# Editing an antibody Fv against a RelE/ParE family toxin

## The starting design

The starting design was an antibody Fv modelled against a type II toxin-antitoxin system RelE/ParE family toxin from Nitrososphaerota. All structures and binding outcomes here are computed predictions, with no measured affinity behind them.

Target: MKFNKPLEIRGTKDDFIPFYKSLDPNSKLYKSITDTIDLLKQEPARGDHVERDKIPDYYIQKFKVKTLFRIELVDYWRLLYAIHAFDDIGIGILVLEALDHKKYNKRFGYKN

Starting design: VH: QVQLQQPGAELVKPGASVKLSCKASGYPFEHYAVHWVKQRPGHGLEWIGEILALFSYLNYNEKIQKKATLTADKSSSTAFMQLSSLTSEDSAVYYCAREGSMGGLDVWGAGTTVTVSS VL: DILLTQSPAILSVSPGERVSFSCRASQSIRIYLHWYQQRTNGSPRLLIKYASTSVSGIPSRFSGSGSGTDFTLSINSVESEDIANYYCQQDYSSPWTFGSGTKLEIK

A model of the two together, with the target as the first chain:
């Protein structure tokens, strides 16, 4: 999906924003997140679209999202985001959380 | 050199609005939250709110009347605070400050003195 | 809101003495407490973050301790340039709050 101009990116107040503020700006993870955010502004559907019946209940119940995307970061981390309709700006990107590989597998119910 | 530059003074009339600027240099502006702090004689330091431009994140002190509106211009690396419906209670020094990595307000502007006077 | 109570309001000491500043939080803020110095006509300057972590460029005579609700800033040998107001600040829970300050005077 292409857009005529970059979409606005927002982060969840109680989950992603505090996590981002805790990151060392010299870390590989910080750079991976900021590079990925820049990419997603231009290509919001670049991540893997999680099929509706495979979205973990966690995201539906906690964040009330109807879409979920995942995109790989450095060292097997994943960034979880939604393409979201905001009341004030229309369509934008809501970053929900970043998960290491272990937390990601638990969240999605993968056995390994 | 990491710096936040603020104009020194603003003289305004009651009922008017003023837009205070905070120009950042020496660091990637949009990646760090900018905070605004009010200081009146006898009232100490009062946190107004913060803006993290990269994520369009705003957080205001809910106890303060909706006096302030925070914005940012990424292209000029400048944070703004607009104060509206000014009264004598709004006469103060207003600082902008950067939240450093892993916390702490590690860089402060010199402050803008706002004087509300008829 | 988390109230930070600083005491005393004024500390008066002689050059070379050790001085301690107290900050008490109305509830536990773990280690999310920062200390600032503000000289007359100056901007605040970050001295200590996370209760006890040193900040680059700050003289080693400044140190901090505490956790939970009780916090202390210490200057182990006061110099004339340390004349200022000292503030604690928490970022554990929004809204962020500052203490009322302690003024350091040199006899």
């Amino acid at each position: 999906m292409k857009f005529n101009k970059p979409l606005e990116i927002r982060g969840t107040k109680d989950d992603f924003i505090p996590f981002y503020k805790s990151l060392d700006p010299n870390s590989k993870l910080y750079k991976s997140i900021t590079d990925t955010i820049d990419l997603l502004k231009q290509e919001p559907a670049r991540g893997d679209h999680v099929e509706r019946d495979k979205i973990p209940d966690y995201y539906i119940q906690k964040f009330k999202v109807k879409t979920l995307f995942r995109i790989e970061l450095v060292d097997y981390w994943r960034l979880l985001y939604a393409i979201h309709a905001f009341d004030d700006i229309g369509i934008g990107i809501l970053v929900l959380e970043a998960l290491d590989h272990k937390k990601y597998n638990k969240r999605f119910g993968y056995k390994n | 050199q990491v710096q936040l530059q603020q104009p020194g003074a603003e003289l305004v009339k009651p009922g008017a609005s003023v837009k205070l600027s905070c120009k950042a240099s020496g660091y990637p502006f949009e990646h760090y939250a900018v905070h605004w702090v009010k200081q009146r004689p006898g009232h100490g330091l009062e946190w107004i709110g913060e803006i993290l431009a990269l994520f369009s994140y705003l957080n205001y002190n809910e106890k303060i009347q909706k006096k302030a509106t925070l914005t940012a211009d990424k292209s000029s690396s400048t944070a703004f605070m607009q104060l509206s419906s000014l009264t004598s209670e709004d006469s103060a020094v207003y600082y902008c400050a950067r939240e450093g990595s892993m916390g702490g307000l590690d860089v402060w502007g010199a402050g803008t003195t706002v004087t509300v006077s008829s | 809101d988390i109230l930070l109570t600083q005491s005393p309001a004024i500390l008066s000491v002689s050059p070379g003495e050790r001085v301690s500043f107290s900050c008490r939080a109305s509830q536990s803020i773990r280690i999310y407490l920062h200390w600032y110095q503000q000289r007359t006509n100056g901007s605040p300057r970050l001295l200590i973050k996370y209760a006890s972590t040193s900040v680059s460029g700050i003289p080693s005579r400044f140190s901090g301790s505490g956790s939970g609700t009780d916090f202390t800033l210490s200057i182990n040998s006061v110099e004339s340039e340390d004349i200022a107001n000292y503030y604690c600040q928490q970022d554990y829970s929004s809204p962020w709050t500052f203490g009322s300050g302690t003024k350091l005077e040199i006899k």

Residues are numbered sequentially along each chain, not by an antibody scheme. Antibody residues carry their chain name, and unprefixed residues belong to the target.

The Fv met the target through VH, with no steady contact from VL. CDR-H2 lay across the strand around I9 and R10 and the helical residues F16, I17, Y20 and I37. VH E50 and VH E99 formed salt bridges with K21, while CDR-H1 reached Y20, Y30 and T34. Each mutant was made from, and compared with, the best design so far, called the working design.

## The helical face and its edges

The first mutant combined VH L52→F and VH Y57→K. The leucine had rested against Y20, and the tyrosine against K13 and I17. The pair ranked far worse, and the mutant could not be placed reliably on the target. Phenylalanine may have crowded Y20, or lysine may have been repelled by K13, but the effects could not be separated.

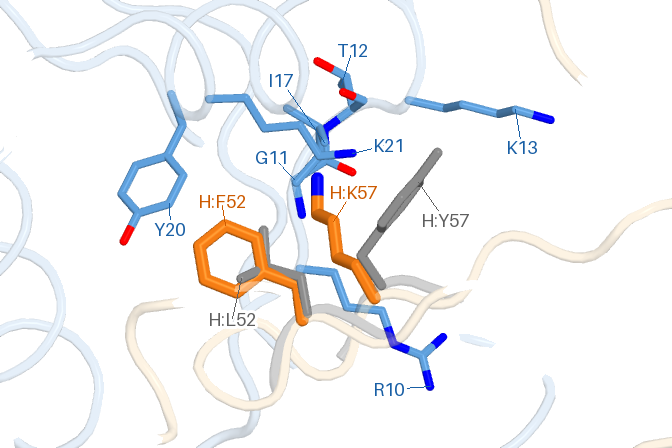
VH L52→F and Y57→K laid onto the earlier pose near K13, I17 and Y20, with old side chains gray, new ones orange and target residues blue. In every panel, a dashed line is a polar contact in that particular model; the text follows the consensus of the predictions, so the two can differ.

VH L54→D replaced a leucine that only grazed I9, Y20, I37 and K41. It was predicted to diminish binding sharply and left the pose uncertain. Although K41 offered an opposite charge, the surroundings were mostly hydrophobic, and stripping water from a carboxylate there was probably costly.

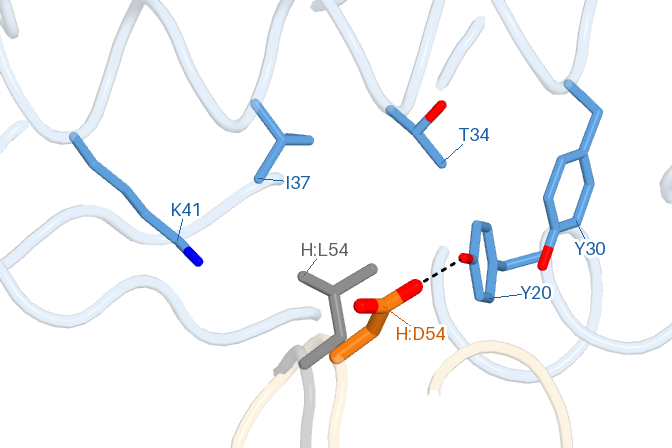
VH L54→D with Y20, I37 and K41.

VH L54→I changed the same lightly touching leucine to its isomer. This mutant ranked worse, with no dependable binding geometry. Isoleucine branches closer to the backbone and may have fitted this loop differently, though the contacts gave no explanation.

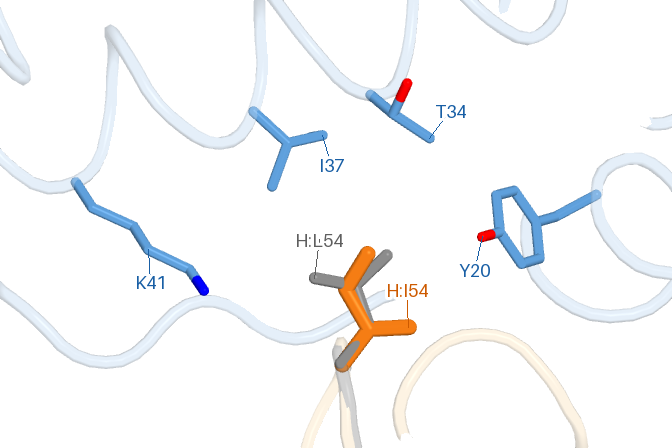
VH L54→I with Y20, T34, I37 and K41.

VH Y57→M was paired with VH S101→I in CDR-H3, altering the contacts with K13 and I17 and the serine's contact with P25. Together they were predicted to be very damaging, and the complex was poorly defined. Loss of the flat ring or added bulk beside P25 could have been responsible.

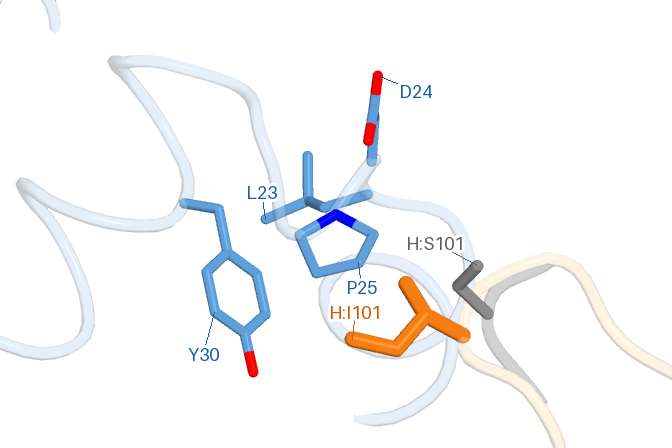
VH S101→I laid onto the earlier pose near D24, P25 and Y30.

In CDR-H1, VH H31→Y replaced a histidine that touched T34 and hydrogen-bonded to Y30 and, through a backbone bond, to Y20. The mutant ranked far worse, and its position on the target was unresolved. Tyrosine is longer and lacks the ring nitrogens, so it probably could not reproduce that arrangement.

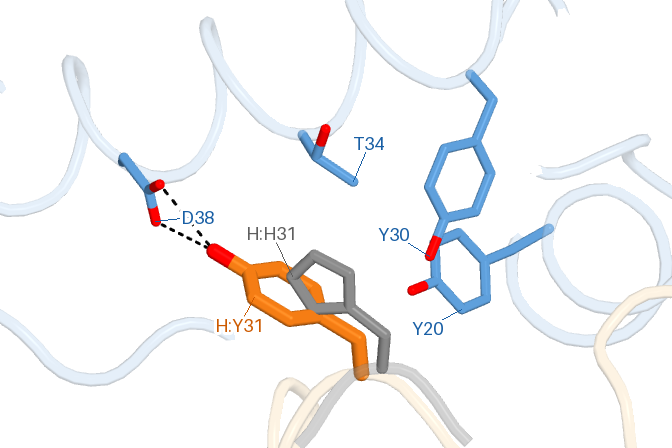
VH H31→Y with Y20, Y30 and T34.

VH Y57→D exchanged the ring lying on K13 and I17 for a short acid. A steep loss of binding was predicted, and no trustworthy pose emerged. Any attraction to K13 apparently failed to replace the ring's broad contact with I17 and the lysine's hydrocarbon stem.

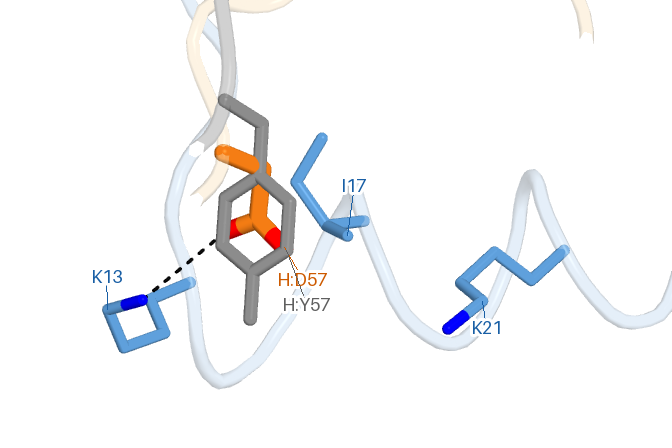
VH Y57→D with K13, I17 and K21.

## K21 and the target strand

VH E99→D shortened the CDR-H3 glutamate that lay against K21 and formed a salt bridge with it. The edit was predicted to diminish binding, and the placement became uncertain. Because the charge was unchanged, reach probably mattered too.

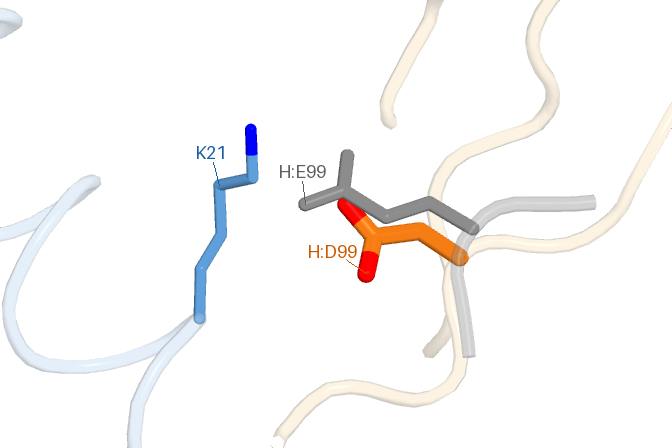
VH E99→D with K21.

VH E50→W and VH L54→Y put aromatic rings in place of the other salt-bridge partner of K21 and the leucine near Y20 and I37. This combination ranked far worse and yielded no reliable complex. The missing charge and the extra bulk were both plausible causes.

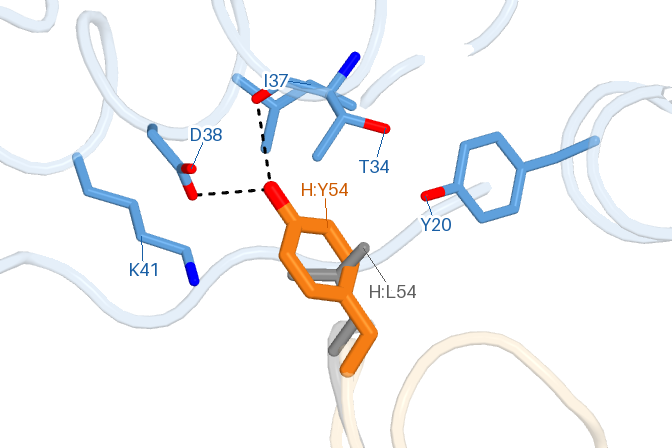
VH L54→Y with Y20, I37, D38 and K41.

VH S56→N came with VH M102→L. The serine had hydrogen-bonded to E8 and touched E8 and R10, while the methionine had brushed K21, S22 and L23. The pair was predicted to be damaging, and its contacts could not be assigned with confidence. Asparagine may have disturbed the bond to E8, but neither edit was tested alone.

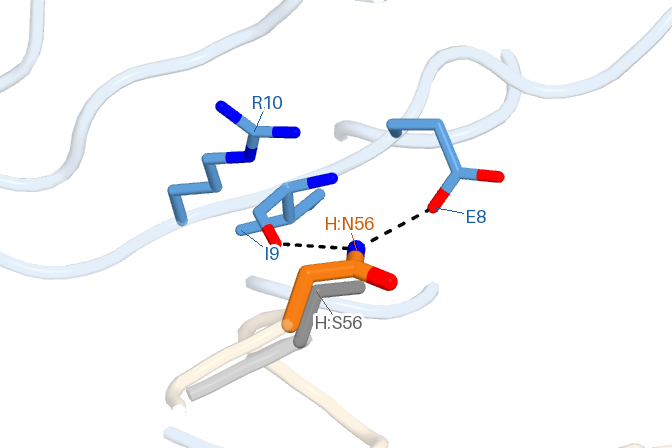
VH S56→N with E8, I9 and R10.

VH F55→R was combined with VH E99→D, the shortening opposite K21. The phenylalanine had nestled among I9, R10, F16, I17, Y20 and I37. The mutant ranked far worse and lacked a well-defined pose. Since the aspartate alone had cost less, arginine probably added to the loss by bringing a charge into a largely hydrophobic pocket.

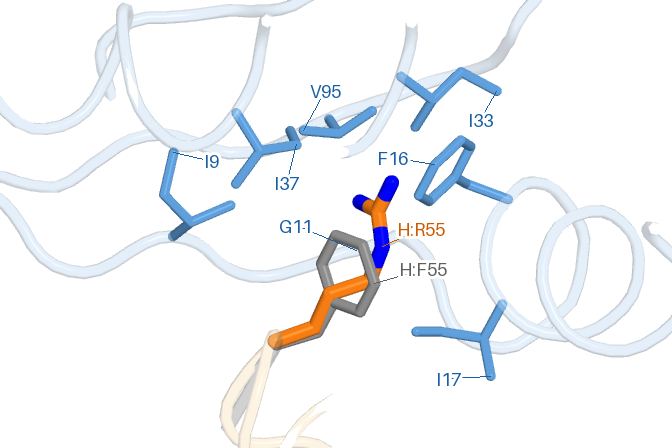
VH F55→R laid onto the earlier pose near I9, F16, I17 and I37.

## CDR-H2 and CDR-H3 around Y20 to D24

VH A53→L enlarged a CDR-H2 residue that had no steady contact with the target. It was predicted to be advantageous, and the mutant became the working design. The leucine made no steady contact either, but VH E30 no longer sat close to the like-charged D38. A small shift in the loops may have eased that repulsion, although this link was only an inference.

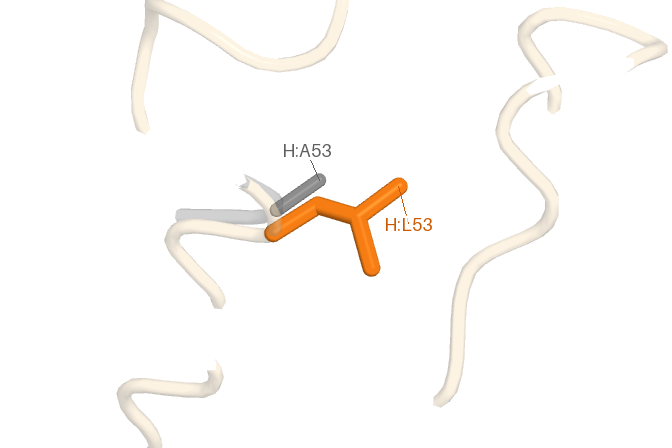
VH A53→L, with no target residue close enough to be drawn.

VH L52→R placed a charged side chain where leucine met Y20. It ranked far worse, with no credible placement on the target. Arginine was probably too large for a spot suited to a compact hydrophobic group, and its charge may have been unwelcome near K21.

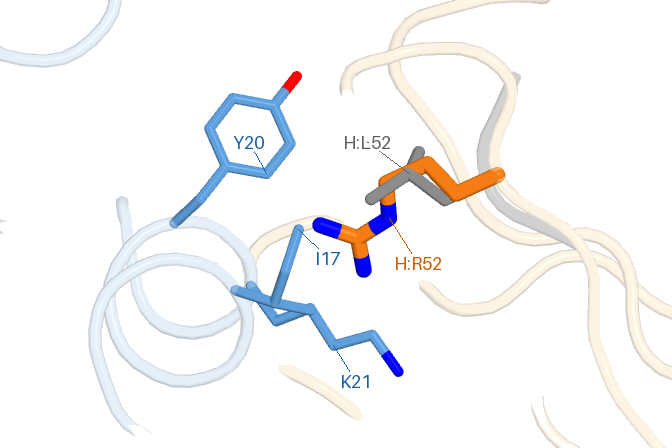
VH L52→R laid onto the earlier pose near I17, Y20 and K21.

VH M102→R replaced a methionine that, in the working design, lay against D24. The edit was predicted to boost binding greatly and was carried forward alongside VH L53. The new residue formed a backbone-to-backbone hydrogen bond with K21. Its positive charge may also have suited the acidic D24 and the carbonyls at the end of the helix, although no salt bridge was seen.

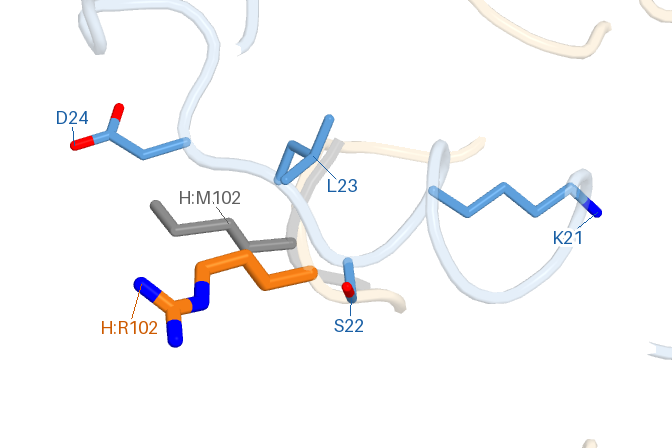
VH M102→R with K21, S22, L23 and D24.

VH L54→I was then tried with VH G100→A. By this stage the leucine rested on Y20 and I37, while the glycine had no steady target contact. The pair ranked better, and both edits joined the working design. Isoleucine kept the same partners, and alanine gained none, so the contacts did not explain the improvement. Alanine may have stiffened CDR-H3, or the earlier edits may have changed how isoleucine fitted. As isoleucine alone had ranked worse in the starting design, its effect may have depended on context, and neither edit could be credited separately.

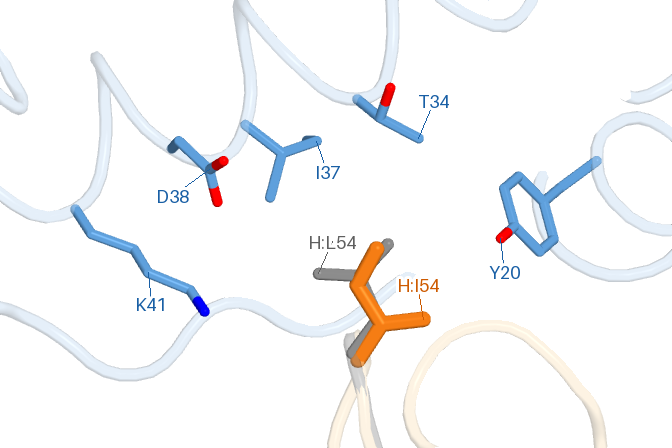
VH L54→I with Y20, T34, I37 and K41.

VH N59→D and VH E99→W altered an asparagine at the fringe of K13 and the glutamate paired with K21. They were predicted to be severely damaging, and the pose was uncertain. Losing the salt bridge was a likely contributor, though the share of each edit was unknown.

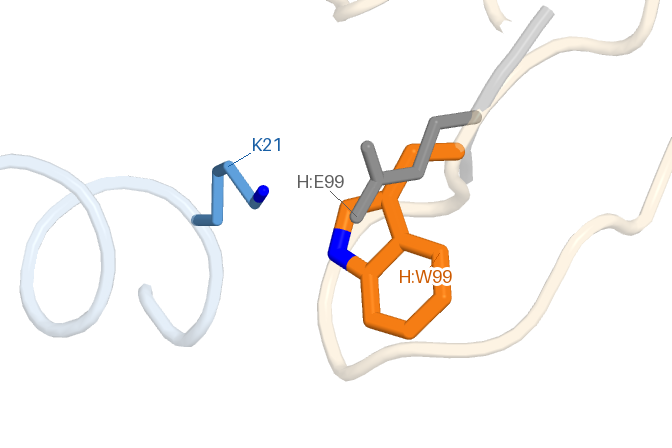
VH E99→W with K21.

VH R102→Y replaced the arginine, which by now touched D24 and hydrogen-bonded to the S22 backbone in addition to its backbone bond with K21. The mutant ranked far worse. Tyrosine retained the K21 bond, lay against S22, L23 and D24, and hydrogen-bonded to the D24 backbone, but lost the bond to S22. Close contact was evidently not enough. The poorer ranking of both neutral residues, methionine and tyrosine, suggested that arginine's charge or its hydrogen-bonding tip mattered.

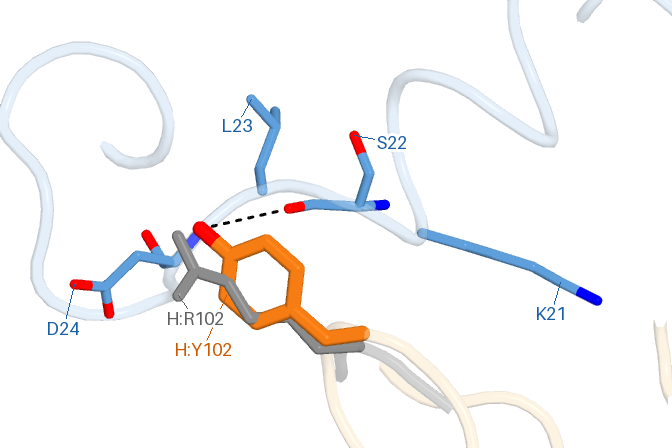
VH R102→Y with K21, S22, L23 and D24.

VH E99→L put a hydrocarbon side chain in place of the glutamate bridging to K21. Predicted binding diminished markedly, and the model did not settle on a reliable pose. Leucine could in principle cover the lysine's stem but could not pair with its charge. With the aspartate result, this suggested a need for both charge and length.

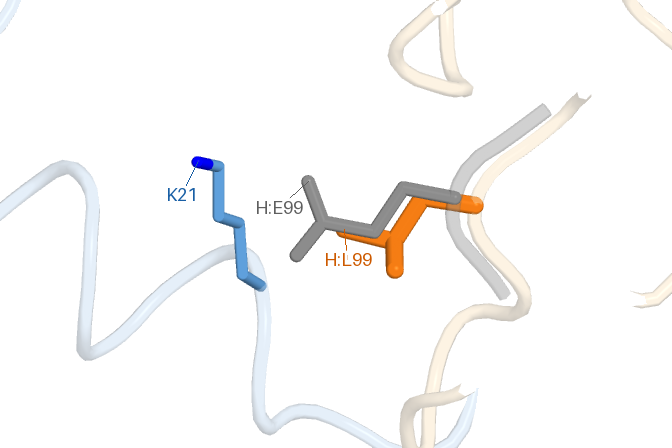
VH E99→L with K21.

VH Y57→I substituted a branched aliphatic residue for the ring on K13 and I17. It ranked far worse, and the interface could not be defined. Hydrophobicity alone thus seemed insufficient. Every replacement tried here, alone or paired, had removed the aromatic ring and ranked far worse, pointing to a preference for tyrosine's broad, flat surface.

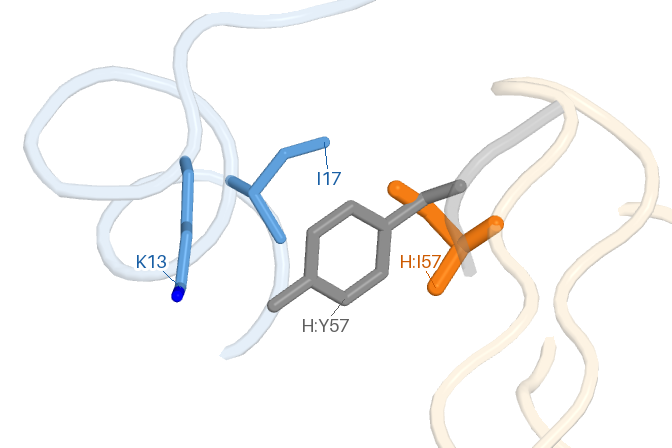
VH Y57→I with K13 and I17.

## What the target wants from a binder

The best design carried VH A53→L, L54→I, G100→A and M102→R. It ranked far better than the start, and its interface was predicted with confidence.

Final design: VH: QVQLQQPGAELVKPGASVKLSCKASGYPFEHYAVHWVKQRPGHGLEWIGEILLIFSYLNYNEKIQKKATLTADKSSSTAFMQLSSLTSEDSAVYYCAREASRGGLDVWGAGTTVTVSS VL: DILLTQSPAILSVSPGERVSFSCRASQSIRIYLHWYQQRTNGSPRLLIKYASTSVSGIPSRFSGSGSGTDFTLSINSVESEDIANYYCQQDYSSPWTFGSGTKLEIK

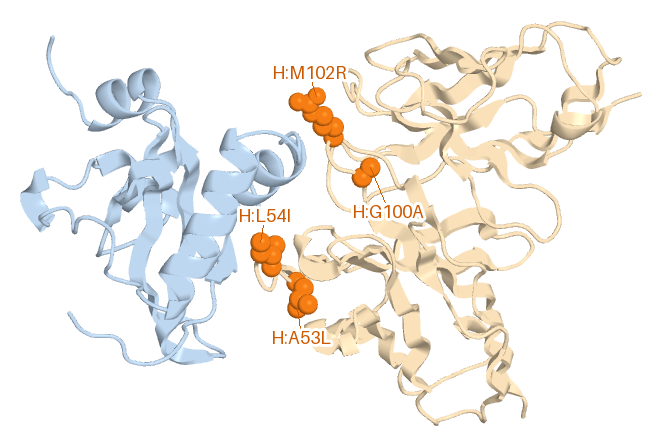
The whole final complex, with the target pale blue, the binder pale orange and side chains that differ from the start as orange spheres.

The predictions favored a hydrophobic centre in CDR-H2. VH F55 filled the pocket lined by I9, F16, I17, Y20 and I37, with aliphatic residues at VH 52 and 54 against Y20 and tyrosine at VH 57 over K13 and I17. Around this centre, they favored glutamates at VH 50 and 99 for K21, histidine at VH 31, and arginine at VH 102 beside S22 and D24. Serines at VH 56 and 101 met E8 and P25, although these positions, like VH 50 and 55, were only edited in pairs. Leucine at VH 53 and the pairing of VH I54 with VH A100 were also favored, without gaining new target contacts.

The predictions disfavored charges in the hydrophobic centre, even with an opposite charge nearby. They also argued against shortening or neutralizing the acid at VH 99, placing tyrosine at VH 31 or 102, and giving up the aromatic ring at VH 57.